Designing a minibinder for an archaeal glutaredoxin

The target was a glutaredoxin from Archaea, with this sequence: MSSVNEILAGAESDFVMFTTTVCPYCRRAKNMLDAKGLSVEEHDLSETPDLRIEVVTMTGHRTVPAIWDVRGDDPTFVGGSDDLLEYL

The starting design was a 90-residue minibinder: SSSRELQRQLRKLRELRRKYKKMGVKSKKEMVEIAKKMAKEIGLPEKHEKEFIELLKDLLIFIEDDQLNRAYDDIMDMFEDFLIWIDLNQ

Predicted complex (target, then binder):
């Protein structure tokens, strides 16, 4: 099982989000989820290049945030901060 | 020198952040106007001001007027991250 898939399977939150240390769009995404009362598990990619590569390879999404909805039986890839705006 | 400019902008932003926190914010329209004033006072180029205001307006869709004072520090944290992010990507 890939590191990303292990993270998604183990999450006890509503969402999982991959971020970097300085990321205003990640902070916006977190703030949108907080406003909706939805929890998020964050994983900072700044020091984990292998994990970052895995996220990009799985999704084709090269920017942060990279966001999954993990409330359902299978994780759903939402996309980035703008995609979350549309999704919520 | 861009590091010095970032530090100046952050110092000024933090000063203004404290000022407007004391005054309080009554509406989403006022929050946007305060952010515009702050951007101008710190010397943020118009292109970047517009970019931040769009980011803010999209967040404000999910926040009600009576939640603004509780959300204020989160919004300002986002603003500080934005300044650092622009500097790192220049």
């Amino acid at each position: 099982m890939s590191s990303v898939n292990e993270i998604l399977a183990g999450a006890e939150s509503d969402f999982v989000m991959f971020t970097t240390t300085v990321c205003p769009y990640c902070r916006r995404a977190k703030n949108m989820l907080d406003a909706k009362g939805l929890s998020v598990e964050e994983h900072d990619l700044s020091e984990t290049p292998d994990l970052r590569i895995e996220v990009v390879t799985m999704t084709g999404h090269r920017t942060v945030p990279a966001i999954w909805d993990v409330r359902g039986d299978d994780p759903t890839f939402v996309g980035g901060s703008d995609d979350l705006l549309e999704y919520l | 020198s861009s590091s010095r400019e970032l530090q100046r902008q952050l110092r000024k932003l933090r000063e203004l952040r404290r000022k407007y926190k004391k005054m309080g914010v009554k509406s989403k329209k006022e929050m946007v106007e305060i952010a515009k004033k702050m951007a101008k006072e710190i010397g943020l180029p118009e292109k970047h001001e517009k970019e931040f205001i769009e980011l803010l307006k999209d967040l404000l869709i999910f926040i009600e007027d009576d939640q603004l004072n509780r959300a204020y520090d989160d919004i300002m944290d986002m603003f500080e991250d934005f300044l650092i992010w622009i500097d790192l990507n220049q």

All structures and outcomes described here were computed rather than measured, and real binding may differ.

Note on M78E: predicted binding went down sharply relative to the starting design, which remained the reference, meaning the best design so far. Met78, in the binder's fourth helix, had rested against the target's Arg27 and Arg28, and with glutamate there the binder could not be placed reliably. An acid might seem a natural partner for arginines, but their long carbon stems also offer a greasy surface, which methionine probably used.

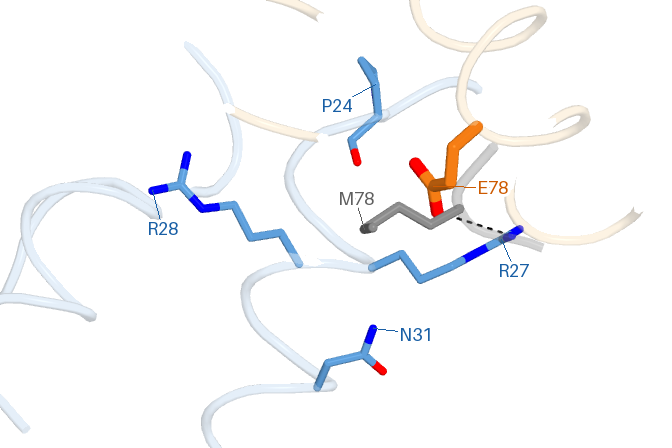
M78E beside target Pro24, Arg27, Arg28 and Asn31, with the old side chain in gray, the new one in orange and target residues in blue. Throughout, dashed lines are the polar contacts of just the one model drawn; the text goes by what most predictions agree on, which may be fewer bonds.

On the matter of L59W, modelled binding suffered badly. Leu59, in the binder's third helix, had nestled against Asn31 and Met32 on a target helix. Tryptophan left no dependable model of the complex, perhaps because its broad, rigid rings did not fit a space suited to leucine.

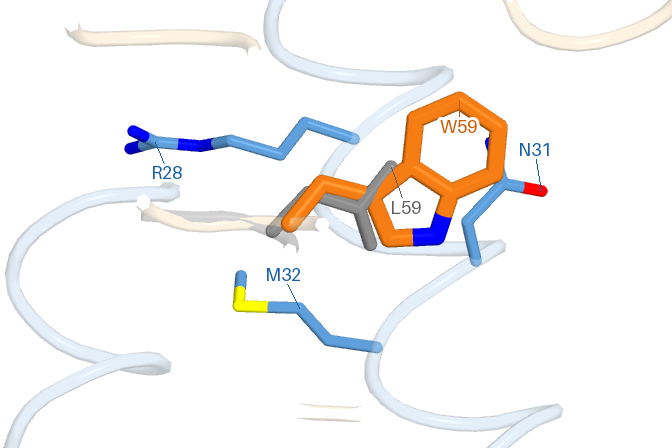
L59W with target Arg28, Asn31 and Met32.

The L59K variant was predicted to bind the target far worse, and its position on the target was also uncertain. Lysine is slimmer and more flexible than tryptophan, but covering target Asn31 and Met32 as leucine had would probably mean pulling a charge partly out of water.

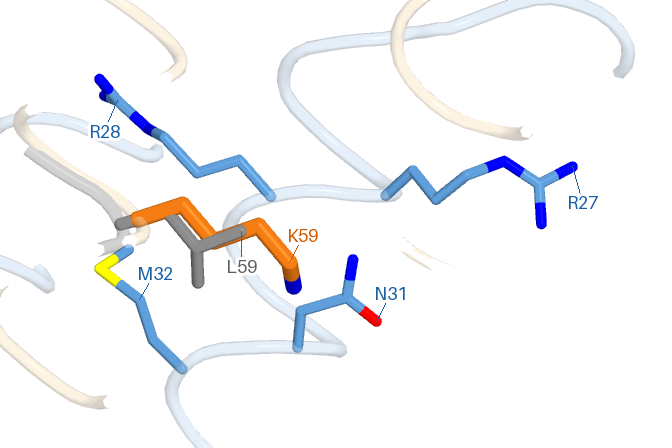
L59K laid onto the reference's pose, with target Arg27, Arg28, Asn31 and Met32.

Here's what L59H did to this binder: it lowered predicted affinity steeply. Once more, no clear binding arrangement emerged. Histidine is fairly close to leucine in size but flat and polar, which suggested that the patch at target Asn31 and Met32 cared about shape and greasiness as well as volume. The binder kept Leu59.

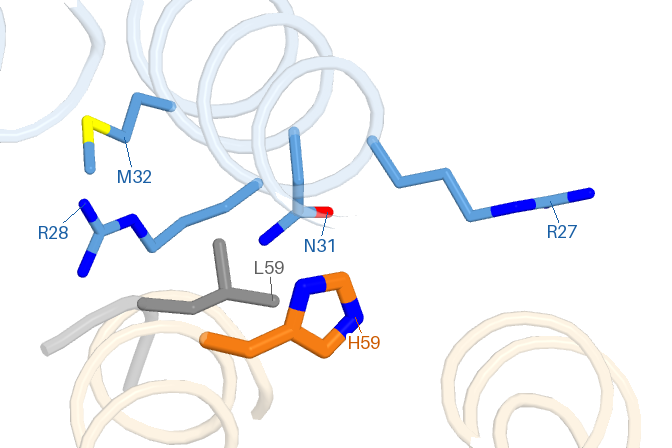
L59H near target Arg27, Arg28, Asn31 and Met32.

Note on W85L: computed binding went down. Trp85, in the binder's fourth helix, had covered target Pro24 and Tyr25, whereas leucine reached only Pro24. New contacts elsewhere, from binder Asp74, Met78 and Asp81 to target Asn31, Pro24 and Val22 respectively, did not make up the difference. Aromatic faces stack well on proline rings, which may be why tryptophan fared better here.

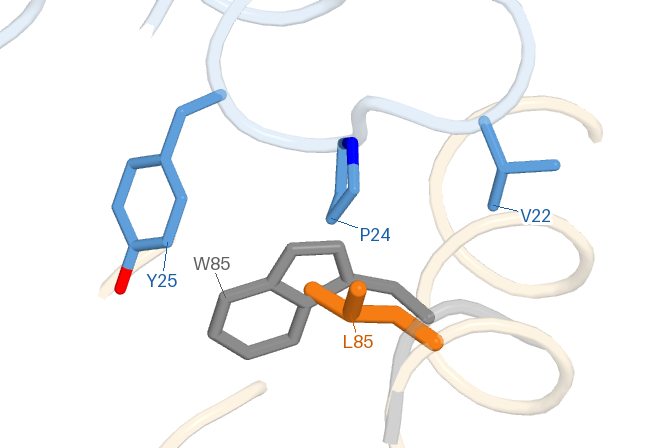
W85L with target Val22, Pro24 and Tyr25.

On the matter of L55M, predicted binding improved greatly. Leu55, in the binder's third helix, had touched target Tyr25 and Arg28. Methionine kept both and also reached Pro24, so its longer, unbranched chain probably followed this part of the target helix more closely. This variant became the reference.

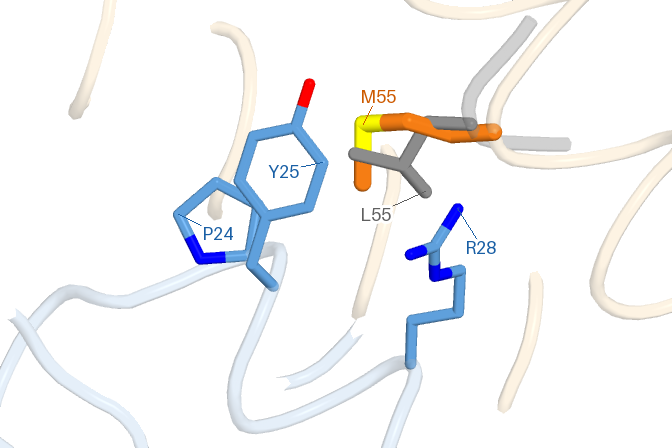
L55M with target Pro24, Tyr25 and Arg28.

The S2F/F62V variant was expected to bind the target better. Binder position 2, in a loop, made no consistent contact before or after. In the third helix, Phe62 had spanned target Met32, Lys36, Leu85 and Leu88, of which valine kept only Met32 and Lys36. However, binder Ile61 now met target Leu85, and binder Gln67 settled against target Ala35 and hydrogen-bonded to its backbone. The smaller side chain may have let its neighbors approach, though neither edit was tried alone. Both were carried into the new reference.

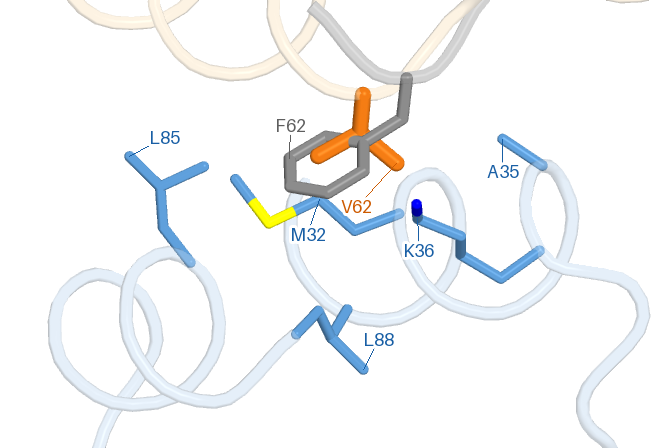
F62V among target Met32, Ala35, Lys36, Leu85 and Leu88.

Here's what D74N did to this binder: it left modelled affinity about the same. Asp74, in the binder's fourth helix, made a backbone hydrogen bond to target Asn31 and lay near the similarly negative target Asp34. Asparagine kept the bond and removed the repulsion, which had apparently cost little. The edit was not kept.

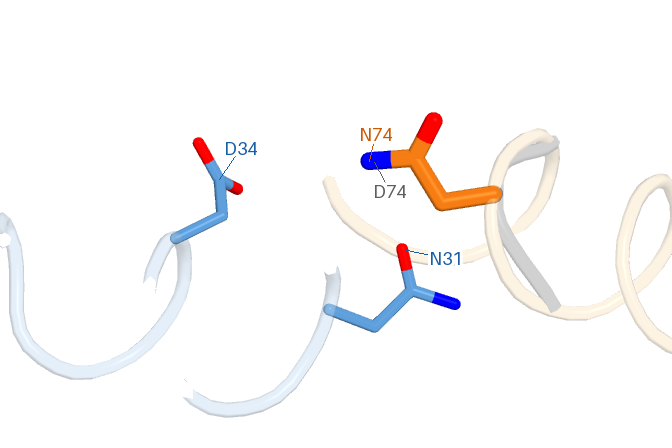
D74N with target Asn31 and Asp34.

Note on L59Y: predicted binding went far down. Tyrosine touched target Arg28, Asn31 and Met32, just as leucine did in the reference. Binder Gln67 stopped resting on target Ala35, while binder Met55 gained a backbone hydrogen bond to target Arg28, and binder Asp74 and Asp81 gained packing against target Asn31 and Arg27. These contacts did not explain so large a drop, although it fitted a preference for a compact, nonpolar side chain at position 59.

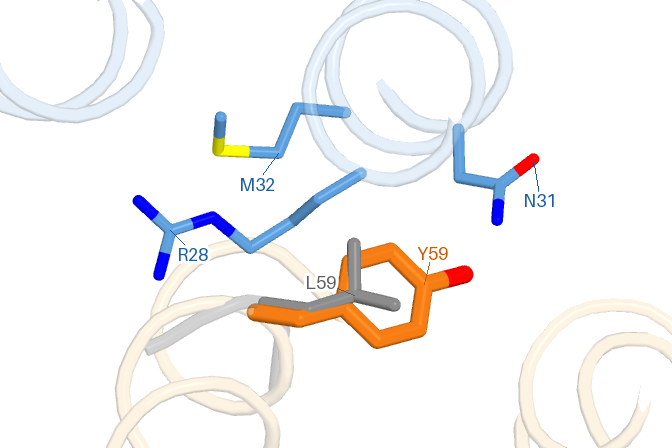
L59Y with target Arg28, Asn31 and Met32.

On the matter of V62M, computed binding suffered. Methionine held on to target Met32 and Lys36 and stretched to Leu85 and Leu88, as phenylalanine once had. Meanwhile binder Ile61 lost target Leu85, and binder Gln67 lost both its packing and its hydrogen bond at target Ala35. A large residue at position 62 seemed to gain contacts at its neighbors' expense, and valine stayed.

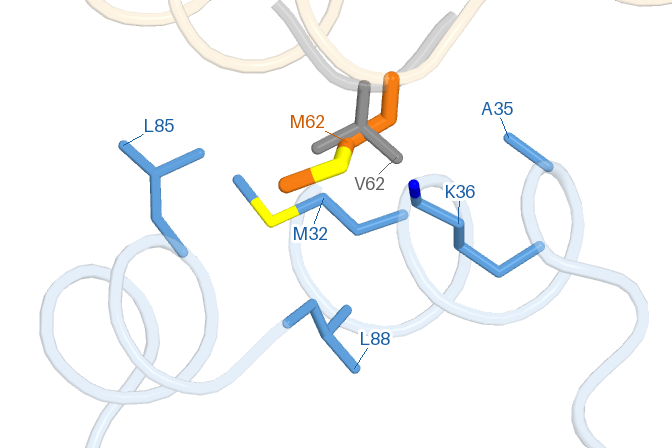
V62M among target Met32, Ala35, Lys36, Leu85 and Leu88.

The M55D/V62K variant was predicted to bind the target far worse. In the reference, binder Met55 lay against target Pro24 and Tyr25, and binder Val62 against target Met32 and Lys36. With both replaced by charged residues, no trustworthy complex emerged. Aspartate probably suited the two rings poorly, and lysine may have been repelled by target Lys36, but their effects could not be separated.

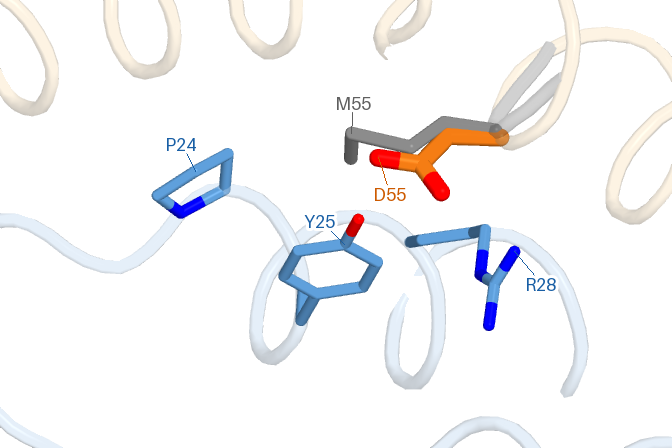
M55D laid onto the reference's pose, with target Pro24, Tyr25 and Arg28.

Here's what M55I/I63A did to this binder: it greatly lowered expected affinity. Like the original leucine, binder Ile55 touched target Tyr25 and Arg28 but missed Pro24. Binder Glu51 lost its hydrogen bond to target Tyr25, while binder Asp58 gained packing against target Arg28. Position 63, in a binder loop, only grazed target Ala35 with either side chain. The shorter reach of a branched residue at 55 was a plausible cause, though the alanine may have contributed. Neither edit was kept.

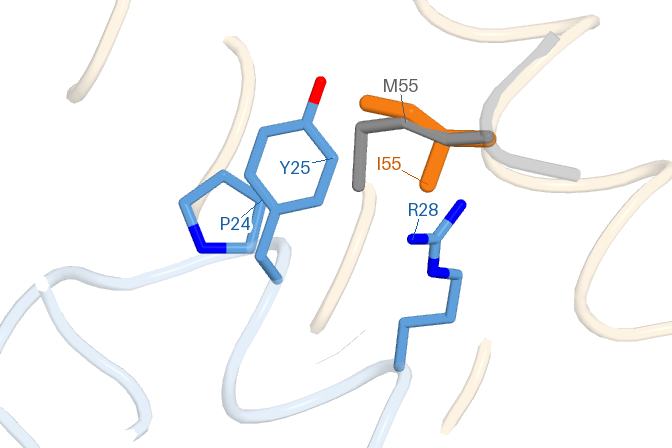
M55I with target Pro24, Tyr25 and Arg28.

Note on I63M: modelled binding went up. Methionine in this loop merely brushed target Ala35, as isoleucine had, and the only new contact was elsewhere, where binder Asp81 leaned on target Arg27. The binder may have shifted subtly, but the local contacts gave no clear reason for the gain. This variant became the reference.

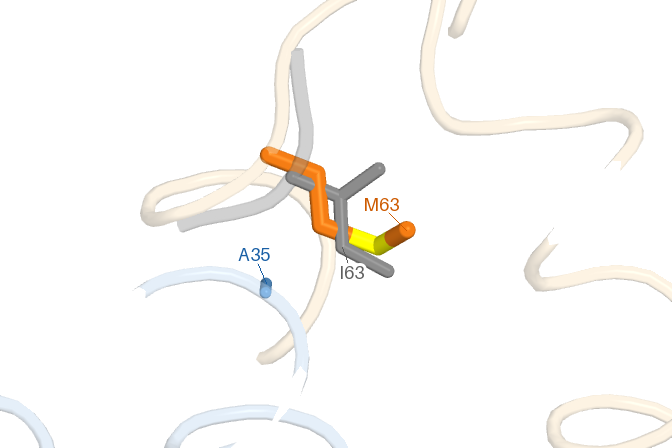
I63M next to target Ala35.

On the matter of W85K, predicted binding suffered severely. Binder Trp85 had lain against target Pro24, and with lysine the binder had no well-defined place on the target. As with leucine at this position, the loss of a broad aromatic face was a likely cause, and the added charge may have made matters worse.

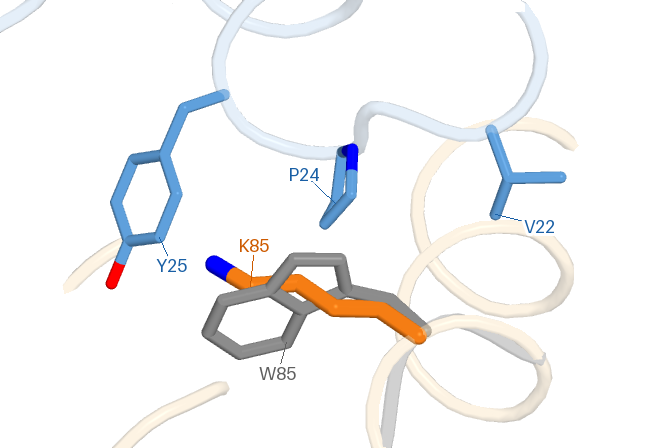
W85K laid onto the reference's pose, with target Val22, Pro24 and Tyr25.

The D74N variant, now built on the reference containing Met63, was computed to bind the target about as well. The backbone hydrogen bond to target Asn31 again survived, and the like-charge pairing with target Asp34 disappeared. Binder Glu51 also lost its hydrogen bond to target Tyr25. With no net benefit, aspartate stayed.

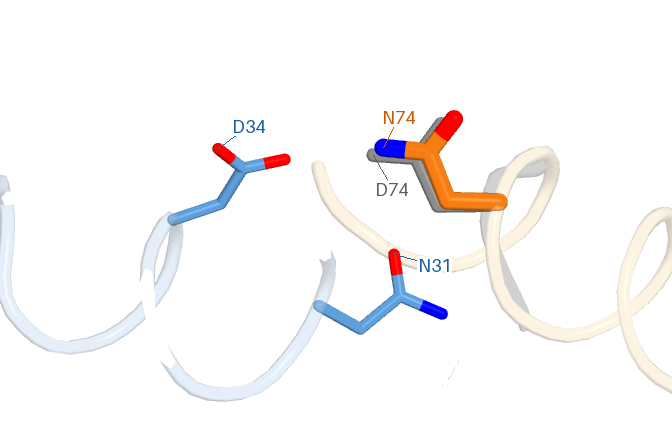
D74N beside target Asn31 and Asp34.

Here's what D66K did to this binder: it kept predicted affinity essentially unchanged. Position 66, in the binder's fourth helix, had no lasting contact with the target as either residue, so the reversed charge probably had little to act on. The reference stood.

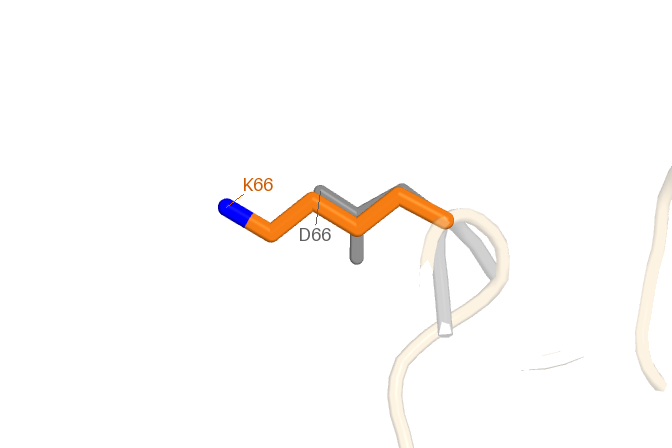
D66K, with no target residue close enough to be drawn.

Note on E54K: expected binding stayed roughly put. Although next to Met55 in the binder's third helix, neither glutamate nor lysine steadily engaged the target. The hydrogen bond from binder Glu51 to target Tyr25 vanished without evident cost, suggesting that it contributed little. The edit was set aside.

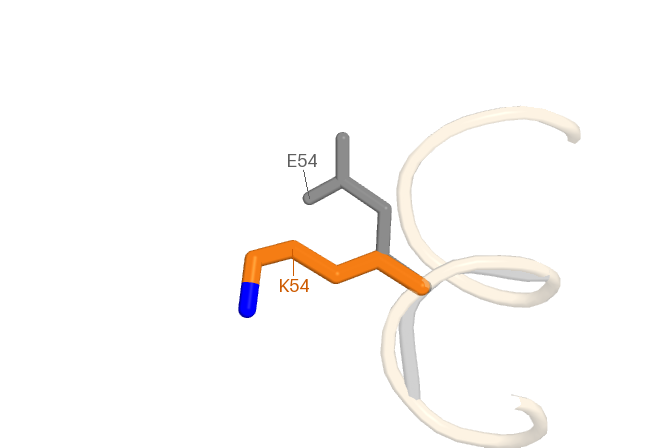
E54K, with no target residue near enough to appear.

On the matter of E30D/D74N, modelled binding was largely unaffected. Position 30, in the binder's second helix, made no regular target contact with either acid. Binder Asn74 once more kept the backbone bond to target Asn31 while removing the charge near target Asp34, and binder Glu51 let go of target Tyr25. Neither edit was carried forward.

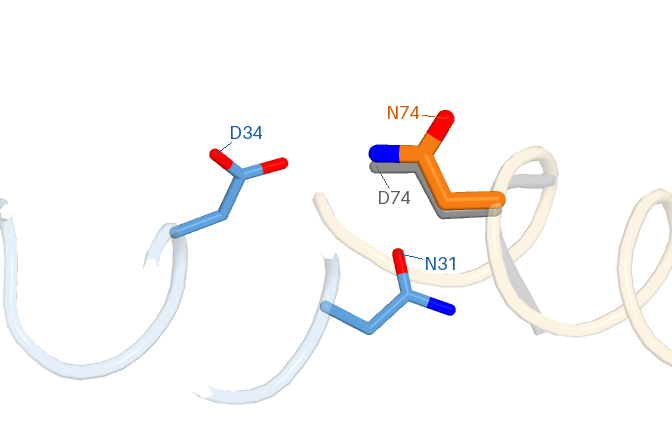
D74N shown with target Asn31 and Asp34.

The F82H variant was predicted to bind the target about as well. In the binder's fourth helix, histidine sat against target Pro24 as phenylalanine had, although the bond between binder Glu51 and target Tyr25 was lost. One flat ring could apparently stand in for another here, even a more polar one. The reference kept Phe82.

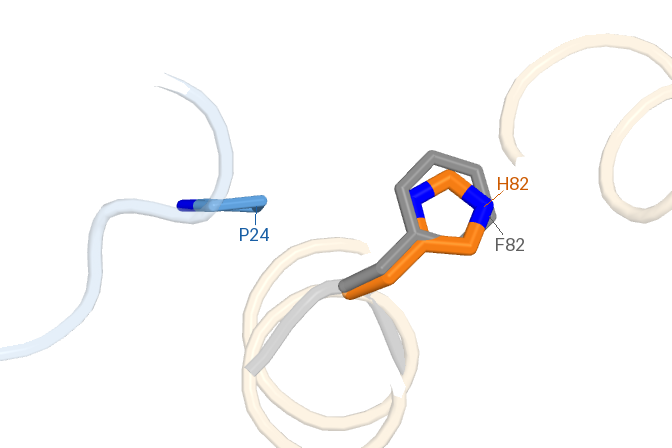
F82H next to target Pro24.

The best design overall carried S2F/L55M/F62V/I63M. It was predicted to bind far better than the start, with a confidently modelled interface.

Its sequence was: SFSRELQRQLRKLRELRRKYKKMGVKSKKEMVEIAKKMAKEIGLPEKHEKEFIEMLKDLLIVMEDDQLNRAYDDIMDMFEDFLIWIDLNQ

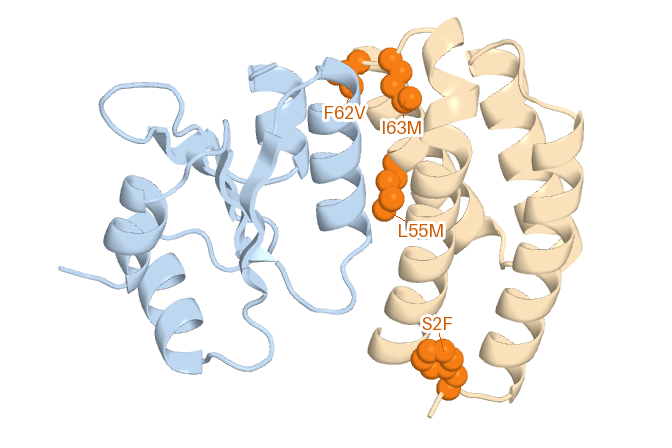
The whole final complex, with the target in pale blue, the binder in pale orange and side chains that differ from the start as orange spheres.

For this target, the predictions favored well-fitted nonpolar side chains along the binder's third and fourth helices. Around target Pro24, that meant a flexible methionine at binder position 55, also reaching target Tyr25 and Arg28, a broad tryptophan at 85, and either phenylalanine or histidine at 82. Further along the target helix, they favored binder Met78 against target Arg27 and Arg28, and binder Leu59 against target Arg28, Asn31 and Met32. A small valine at 62 appeared to leave room for binder Ile61 and Gln67 to engage, and methionine was preferred at 63 for reasons that remained unclear.

Salt bridges from binder Asp58 to target Arg28 and from binder Asp81 to target Arg27 accompanied this packing, and binder Ile84 and Leu88 covered target Val22, though none of those binder positions was varied. Changing the charge at binder positions 54, 66 and 74 made little predicted difference. The things to avoid, according to the predictions, were rings at 59, extra bulk at 62, a smaller residue at 85, branched residues at 55, and above all charges in place of the nonpolar residues at 59, 78 and 85, or at 55 and 62 together.